Q: What is the target?

A: It is Cu-Zn superoxide dismutase 4 from Dictyostelium discoideum.

Q: Here is its sequence: MVKAICVVKGAVVNGTIIFSQENEGSPVYVNGTISGLSGGLHGFHIHEFGDTSNGCLSAGAHFNPFHVEHGGPNSAIRHVGDLGNITSCPSSKVANVLIQDNVISLFGDLSIIGRTLVVHENQDDLGLGGNLSKTTGNAGARVACGILAKI

And the starting 66-residue minibinder: QRRMFTNRTYRLFWRLYQRAERRGDERGVERVVEAVANANARSLLSLAPAADDEERAYLAEIIRRQ

Predicted structure:
Amino acid sequence: MVKAICVVKGAVVNGTIIFSQENEGSPVYVNGTISGLSGGLHGFHIHEFGDTSNGCLSAGAHFNPFHVEHGGPNSAIRHVGDLGNITSCPSSKVANVLIQDNVISLFGDLSIIGRTLVVHENQDDLGLGGNLSKTTGNAGARVACGILAKI
Amino acid sequence: QRRMFTNRTYRLFWRLYQRAERRGDERGVERVVEAVANANARSLLSLAPAADDEERAYLAEIIRRQ
């Protein structure tokens, strides 16, 4: 089993996310909480670079090693980093994150360890809208991020 | 309706991508991108001769399941 921790930090948004994978080829489980997040759906993606030297902007674009279009986590065509949305409770401003993903990995050359998890201001339209749907999902600004570290 | 590729499948595709790139095989790189972009591994049949036995067997399995 491999585990990674990600402490996401922003101005008012913060949290801790644990990634776990039993074996190479197994699903990755993504569990944690994020606080300070306005109510509703928020884009939730692995970005290519483990670089937070210029806030979340230096993390680059979604992790997309095959240079394909953005989608949702259940889309046949997606970025490797496309984890869709998390949901924050409007009253508590807390998102309880519980994701099982079959595309991301903590093993091998496409491992997401050392890359950056980014929480976005807006809902990811999962590639189904107009404008920037096929690149960013129109998820907007990066309100918190953190680098994945093996534990 | 096309099945989603998994991280195990993407691992194979990445190996094929990198091998084609190292060999200067621009068409091979394009075929890997096409497979991912169309969710269809059949475009990779032309890369099978350059693959090792394990990679070929797994590629055949992926194609059979589509």
């Amino acid at each position: 089993m491999v585990k990674a921790i990600c402490v996401v930090k922003g101005a008012v948004v913060n949290g801790t996310i644990i990634f776990s994978q039993e074996n190479e080829g197994s699903p990755v489980y993504v569990n944690g909480t994020i606080s300070g997040l306005s109510g509703g759906l928020h884009g939730f993606h692995i970005h290519e670079f483990g670089d937070t030297s210029n806030g979340c902007l230096s993390a680059g674009a979604h992790f997309n090693p095959f240079h394909v279009e953005h989608g949702g986590p259940n889309s046949a065509i997606r970025h490797v980093g496309d984890l869709g949305n998390i949901t924050s409770c409007p009253s508590s401003k807390v998102a309880n994150v519980l994701i099982q993903d079959n595309v991301i990995s903590l093993f091998g050359d496409l491992s997401i360890i050392g890359r950056t998890l980014v929480v976005h201001e807006n809902q990811d339209d999962l590639g189904l809208g107009g404008n920037l749907s096929k690149t960013t999902g129109n998820a907007g600004a990066r309100v918190a991020c953190g680098i994945l570290a093996k534990i | 309706q096309r099945r989603m590729f998994t991280n195990r499948t993407y691992r194979l595709f990445w190996r094929l991508y990198q091998r084609a790139e190292r060999r200067g095989d621009e068409r091979g790189v394009e075929r890997v991108v096409e497979a991912v972009a169309n969710a269809n591994a059949r475009s990779l049949l032309s890369l099978a001769p350059a693959a090792d036995d394990e990679e070929r067997a797994y590629l055949a399995e992926i194609i059979r399941r589509q």

Where is the site?

A: Mostly on target loops. Binder helices 1 and 2 surround target Phe66, while binder Asn7 meets the backbone around target Ser26 and Ile104. All structures and binding outcomes here are computed predictions, not measurements.

Q: Does binding rise after W14Y, Y17K and N38T? Binder Trp14 rests on target Pro65, Phe66, Asp109 and Leu110, Tyr17 hydrogen-bonds to target His67, and Asn38 grazes target Ile77.

A: No, predicted binding stays flat, so the start remains the current lead. Binder Tyr14 loses target Pro65, Lys17 trades the hydrogen bond for contact with target Phe66, and binder Met4 shifts partners. Gains and losses may cancel.

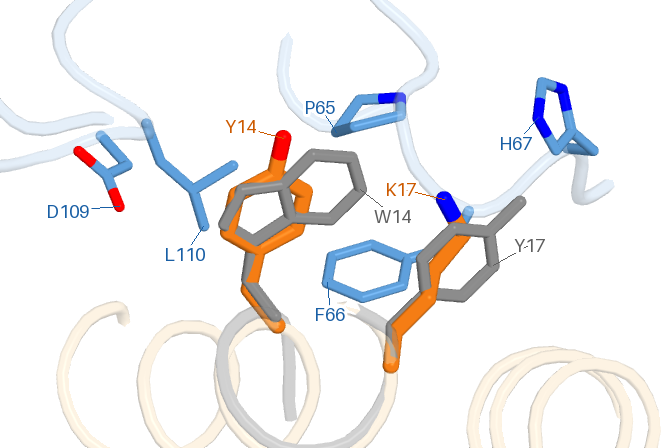
W14Y and Y17K by target Phe66 and His67, with old side chains gray, new ones orange and target residues blue. The close-ups each come from a single predicted structure, whose polar contacts are dashed; the discussion ignores those that don't recur across predictions.

Q: With only W14Y and N38T, from those same contacts, is the binder stronger or weaker?

A: Slightly stronger in prediction, and this becomes the current lead. Binder Tyr14 keeps all four partners and Thr38 stays marginal. A smaller ring apparently suffices, though neither replacement can be credited alone.

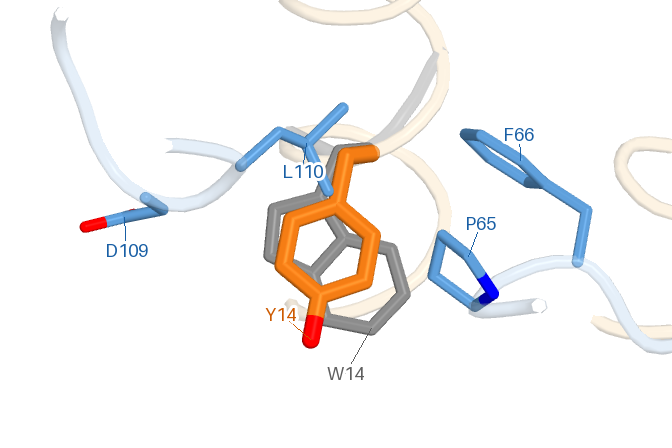
W14Y with target Pro65, Phe66, Asp109 and Leu110.

Q: Binder Thr6 skims target Asn102. Is T6N a good or bad idea?

A: Neither; modelled binding holds steady. Binder Asn7 adds backbone hydrogen bonds, but Asn6 remains peripheral, perhaps explaining the tie.

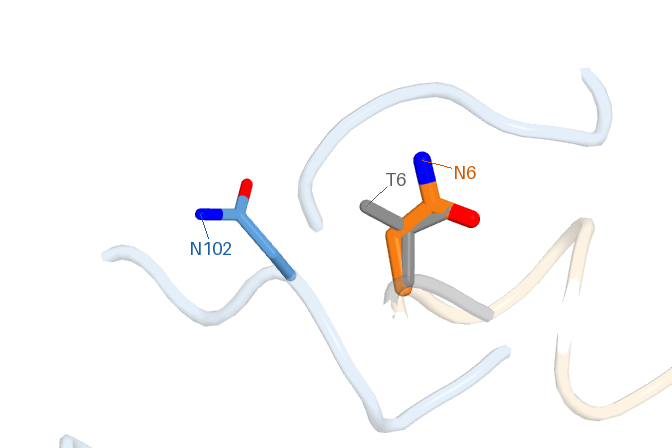
T6N beside target Asn102.

Q: Does binding rise with Y14V and Q18K? Binder Tyr14 covers the patch around target Phe66, and Gln18 brushes target Asp109.

A: No, predicted binding falls sharply, leaving no reliable pose. Valine may be too short to cover that patch, although both residues change together.

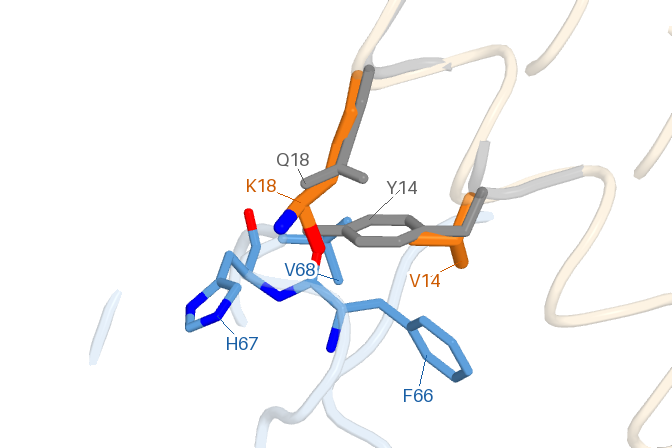
Y14V and Q18K by target Phe66, His67 and Val68, with the binders superimposed.

Q: M4I with Y14L replaces that ring and binder Met4, which lies against target Asn74 and Ser75. Stronger or weaker?

A: Far weaker, the prediction says, and the placement is uncertain. This again suggests binder position 14 needs a ring, but M4I may contribute.

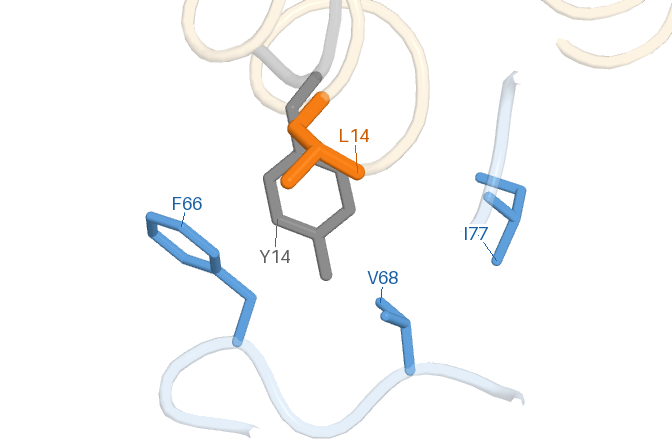
Y14L by target Phe66, Val68 and Ile77, with the binders superimposed.

Q: Are T6N, Y17K and V33R a good idea together? Binder Thr6 skims target Asn102, Tyr17 bonds to target His67, and Val33 grazes target Phe66, His67 and Val68.

A: Yes, predicted affinity rises, making this the current lead. Binder Lys17 leans on target Phe66 and Asn7 gains a bond to the backbone of target Gly25, while binder Asn6 and Arg33 stay marginal. T6N alone is neutral, so the gain probably involves the others.

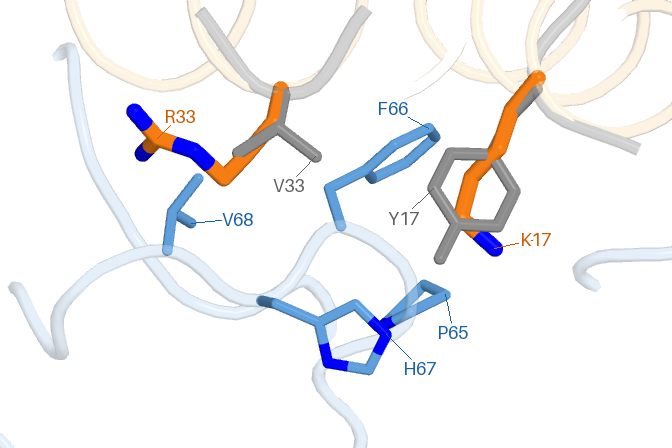
Y17K and V33R with target Pro65 through Val68.

Q: Do N7T, R8T and A37L raise binding? Binder Asn7 hydrogen-bonds to the target backbone at Gly25, Ser26, Asn102 and Ile104. Binder Arg8 just reaches target Gly25, and Ala37 skims target Val68 and Ile77.

A: No, computed binding drops steeply, with no trustworthy pose. Threonine probably cannot span that hydrogen-bond network, though its effect is not isolated.

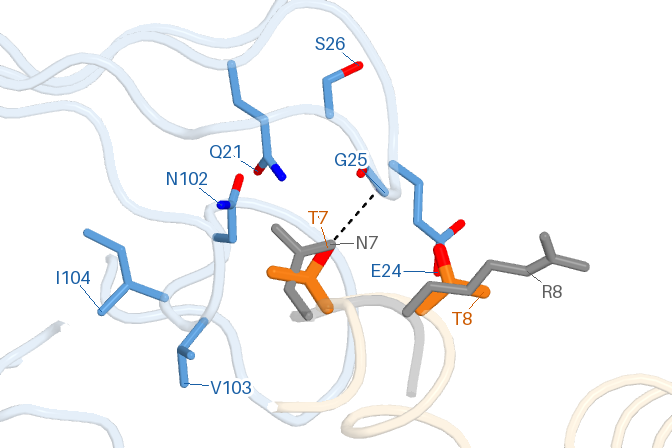
N7T and R8T with target Gly25, Ser26, Asn102 and Ile104.

Q: Stronger or weaker with F5Q, R11V and F13M? Binder Phe5 grazes target Ala76 and Val103, Arg11 forms a salt bridge with target Glu24, and Phe13 sits against target Phe66.

A: Neither; the prediction is comparable. Binder Gln5 bonds to the backbone of target Pro73 and Ser75, and Met13 keeps target Phe66. Binder Val11 cannot form the salt bridge, but binder Arg15 takes it over, plausibly compensating.

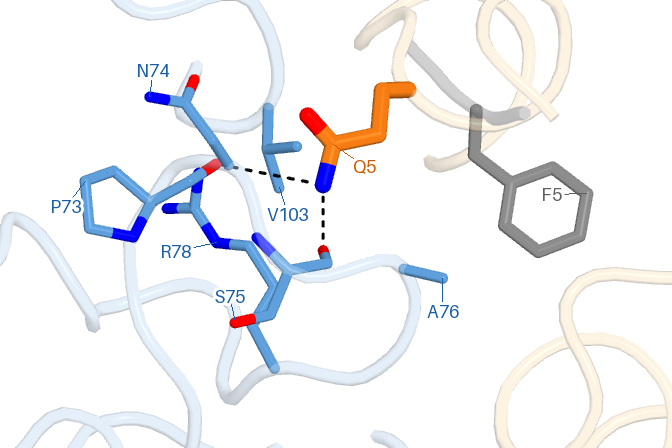
F5Q with target Pro73, Ser75 and Val103.

Q: R11E, F13K and Y14V alter that salt bridge and two rings on target Phe66. Good idea or bad?

A: Bad; expected binding plunges, and no pose is dependable. Glutamate may repel target Glu24 while target Phe66 loses its cover, but these effects cannot be separated.

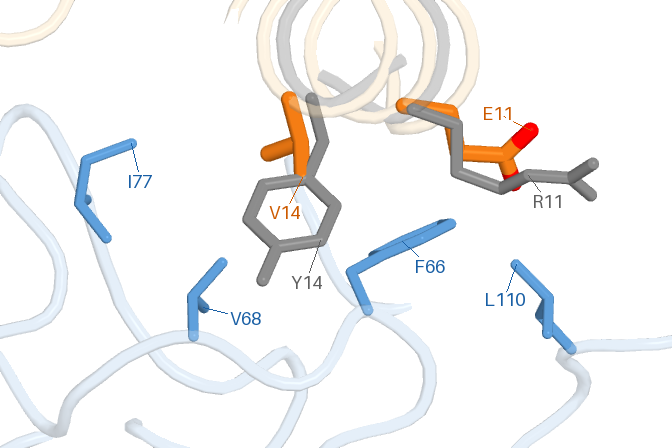
Y14V and R11E by target Phe66 and Leu110, with the binders superimposed.

Q: Does binding improve with Y10R, K17A and R33F? Binder Tyr10 contacts target Phe66, Val80 and Val103. Binder Lys17 also meets target Phe66, which binder Arg33 only brushes.

A: No, it falls heavily in the model, with no credible placement. A charge in the hydrophobic slot of binder Tyr10 is a likely cause, though not the only candidate.

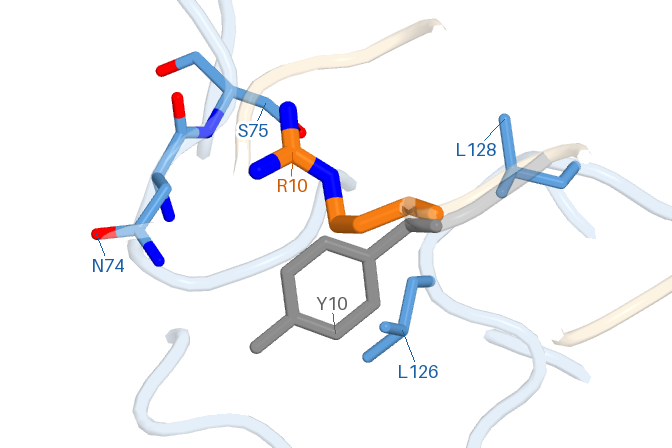
Y10R by target Asn74, Ser75, Leu126 and Leu128, with the binders superimposed.

Q: Would R31D, A37G and E54G make a stronger or weaker design? Binder Ala37 skims target Val68 and Ile77; the other two lack steady contacts.

A: Neither, by prediction. The new residues stay just as uninvolved, which probably explains the tolerance.

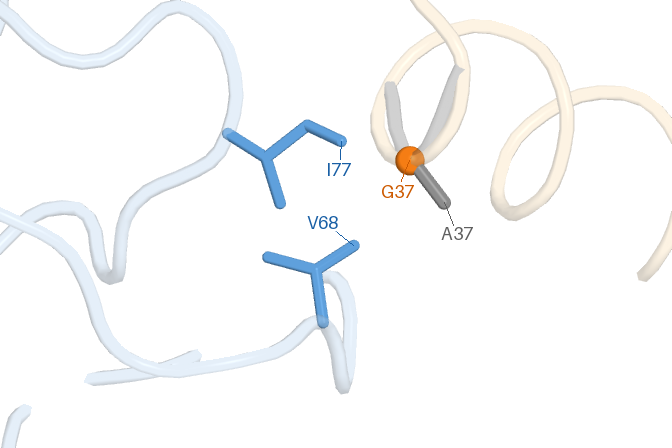
A37G near target Val68 and Ile77.

Q: Is it a good idea to make R11K, K17V and A37K? The old residues respectively pair with target Glu24, lean on target Phe66 and graze target Val68.

A: It makes little difference to predicted binding. Binder Lys11 keeps the salt bridge, Val17 keeps target Phe66, and Lys37 settles against target Val68. The main chemistry seems preserved.

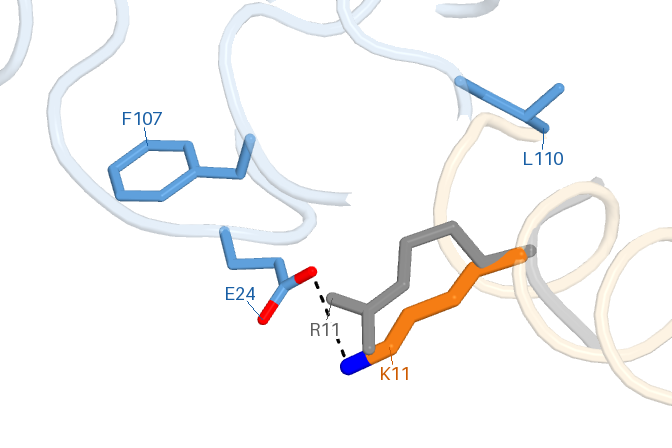
R11K with target Glu24, Phe107 and Leu110.

Q: Does binding rise after R3H and N7Q? Binder Arg3 has no steady partner, while Asn7 holds its backbone network.

A: No, it stays level in the model. Binder His3 engages the loop around target Ser75. Binder Gln7 retains most backbone bonds and adds bonds to target Gln21 and Ser105, suggesting a longer amide can serve.

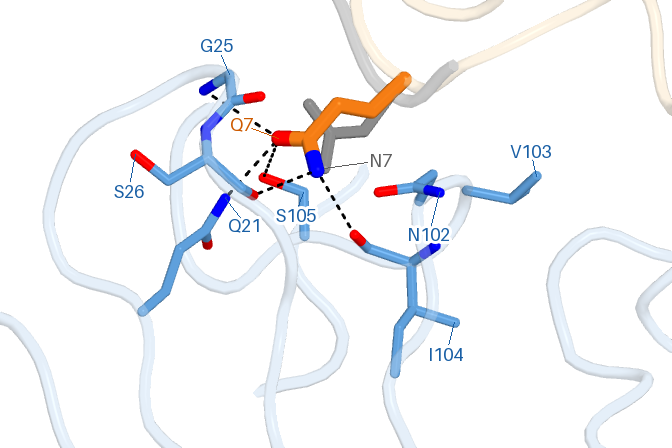
N7Q with target Gln21, Gly25, Ser26, Ile104 and Ser105.

Q: Binder Thr38 hardly reaches target Ile77. Is T38F stronger or weaker?

A: Predicted to be comparable. Binder Phe38 finds no lasting contact, so its bulk seems to go unused.

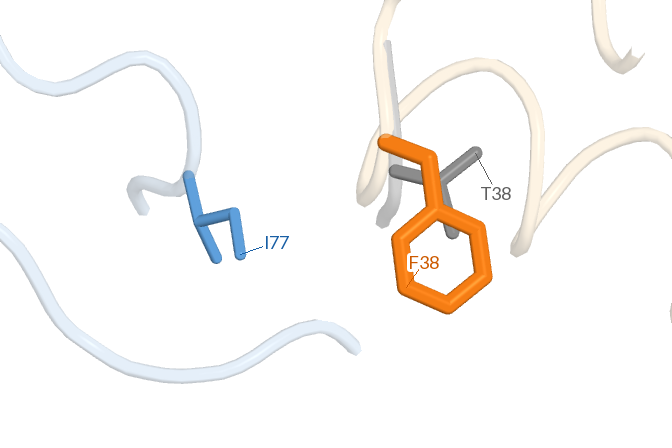
T38F near target Ile77.

Q: And N7L alone, at the center of those backbone hydrogen bonds: good idea or bad?

A: Bad; predicted binding drops drastically, without a reliable pose. Leucine is about asparagine's size, but its side chain cannot hydrogen-bond, which points to the amide as what matters.

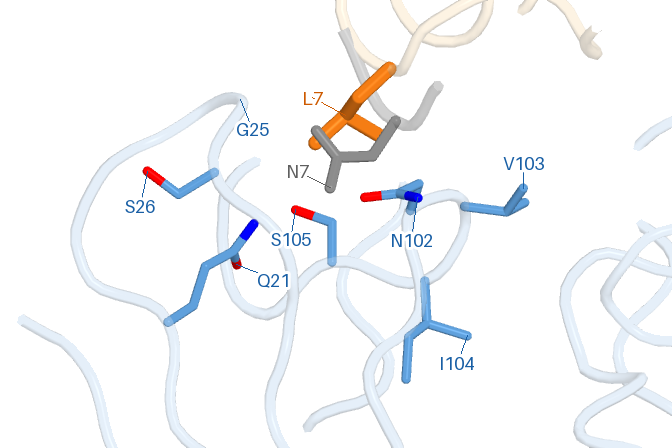
N7L with target Gly25, Ser26, Asn102 and Ile104.

Q: Binder Arg33 brushes target Phe66, His67 and Val68. Does R33Y raise binding?

A: No, modelled binding falls. Binder Tyr33 presses on target Phe66 and His67, but binder Tyr14 loses target Pro65 and Lys17 loses target Phe66. The ring may disturb its neighbors' fit.

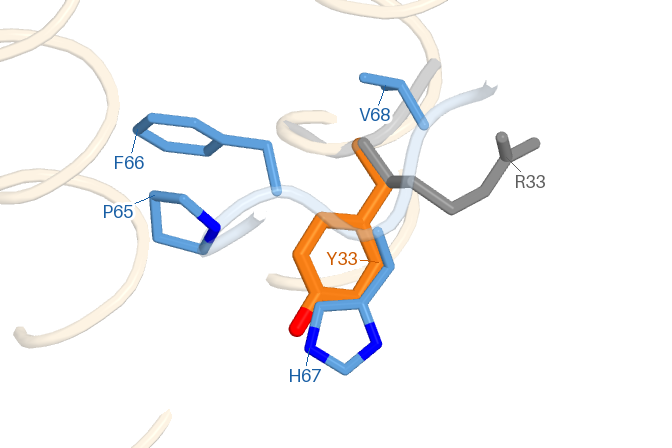
R33Y with target Pro65 through Val68.

Q: Binder Thr9 has no steady target contact. Stronger or weaker with T9D?

A: Stronger in prediction, and it becomes the current lead. Contacts do not explain this: binder Asp9 has no steady partner either, and Asn7 loses its bond to target Gly25. Aspartate might stabilize the beginning of helix 1.

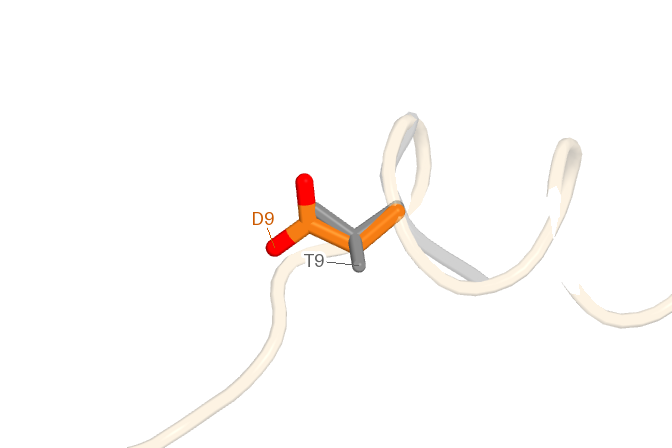
T9D on the binder, with no target residue close enough to draw.

Q: R33V with V36I: good idea or bad? Binder Val36 rests on target Phe66 and Val68, which binder Arg33 only grazes.

A: Neither, really; computed binding holds. Binder Val33 picks up target Val68 as binder Ile36 gives it up, possibly an even trade.

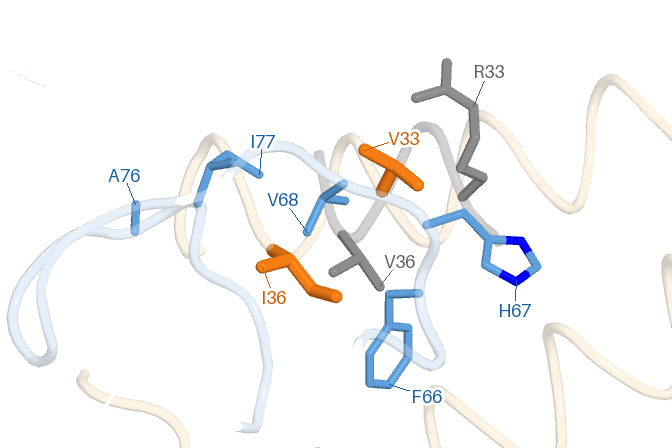
V36I and R33V with target Phe66, His67 and Val68.

Q: Binder Glu26 lacks a stable target partner. Does E26S lift binding?

A: No, the prediction stays flat, presumably because binder Ser26 also lies outside the interface.

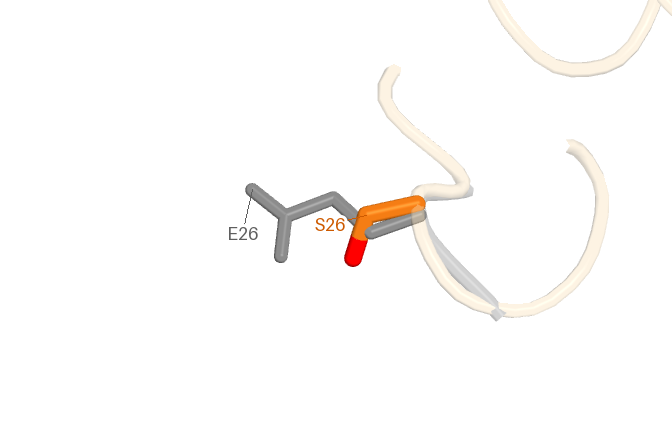
E26S on the binder, with no target residue close enough to draw.

Q: Which design ranks best overall?

A: The one carrying T6N, T9D, W14Y, Y17K, V33R and N38T: QRRMFNNRDYRLFYRLKQRAERRGDERGVERVREAVATANARSLLSLAPAADDEERAYLAEIIRRQ

Its predicted binding is far better than the start's, and its interface is modelled with confidence.

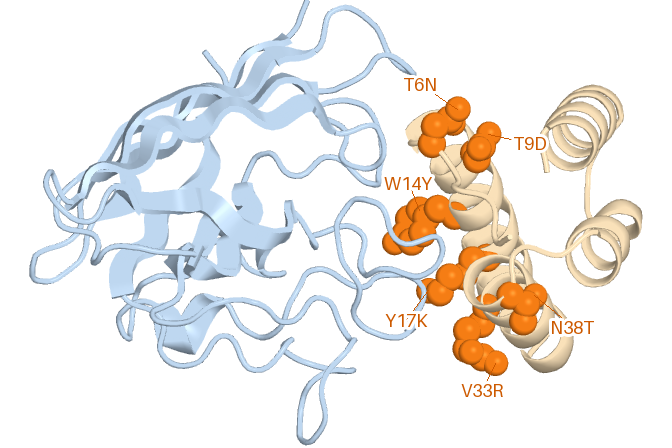
The final complex, with the target pale blue, the binder pale orange and side chains differing from the start as orange spheres.

Q: What does this target want from a binder?

A: The predictions favor an amide at binder position 7 to hydrogen-bond with the target's loop backbone, and aromatic rings at 10 and 14 against target Phe66. Binder positions 13, 17, 32 and 36 complete that enclosure with nonpolar surface, which even lysine's stem can supply. A positive residue at 11, or nearby at 15, pairs with target Glu24. Outside the interface, aspartate is favored at 9.

They disfavor leucine at binder position 7 and tyrosine at 33. Threonine at 7, arginine at 10, valine or leucine at 14, and glutamate at 11 with lysine at 13 also look risky, though that evidence comes only from combined replacements.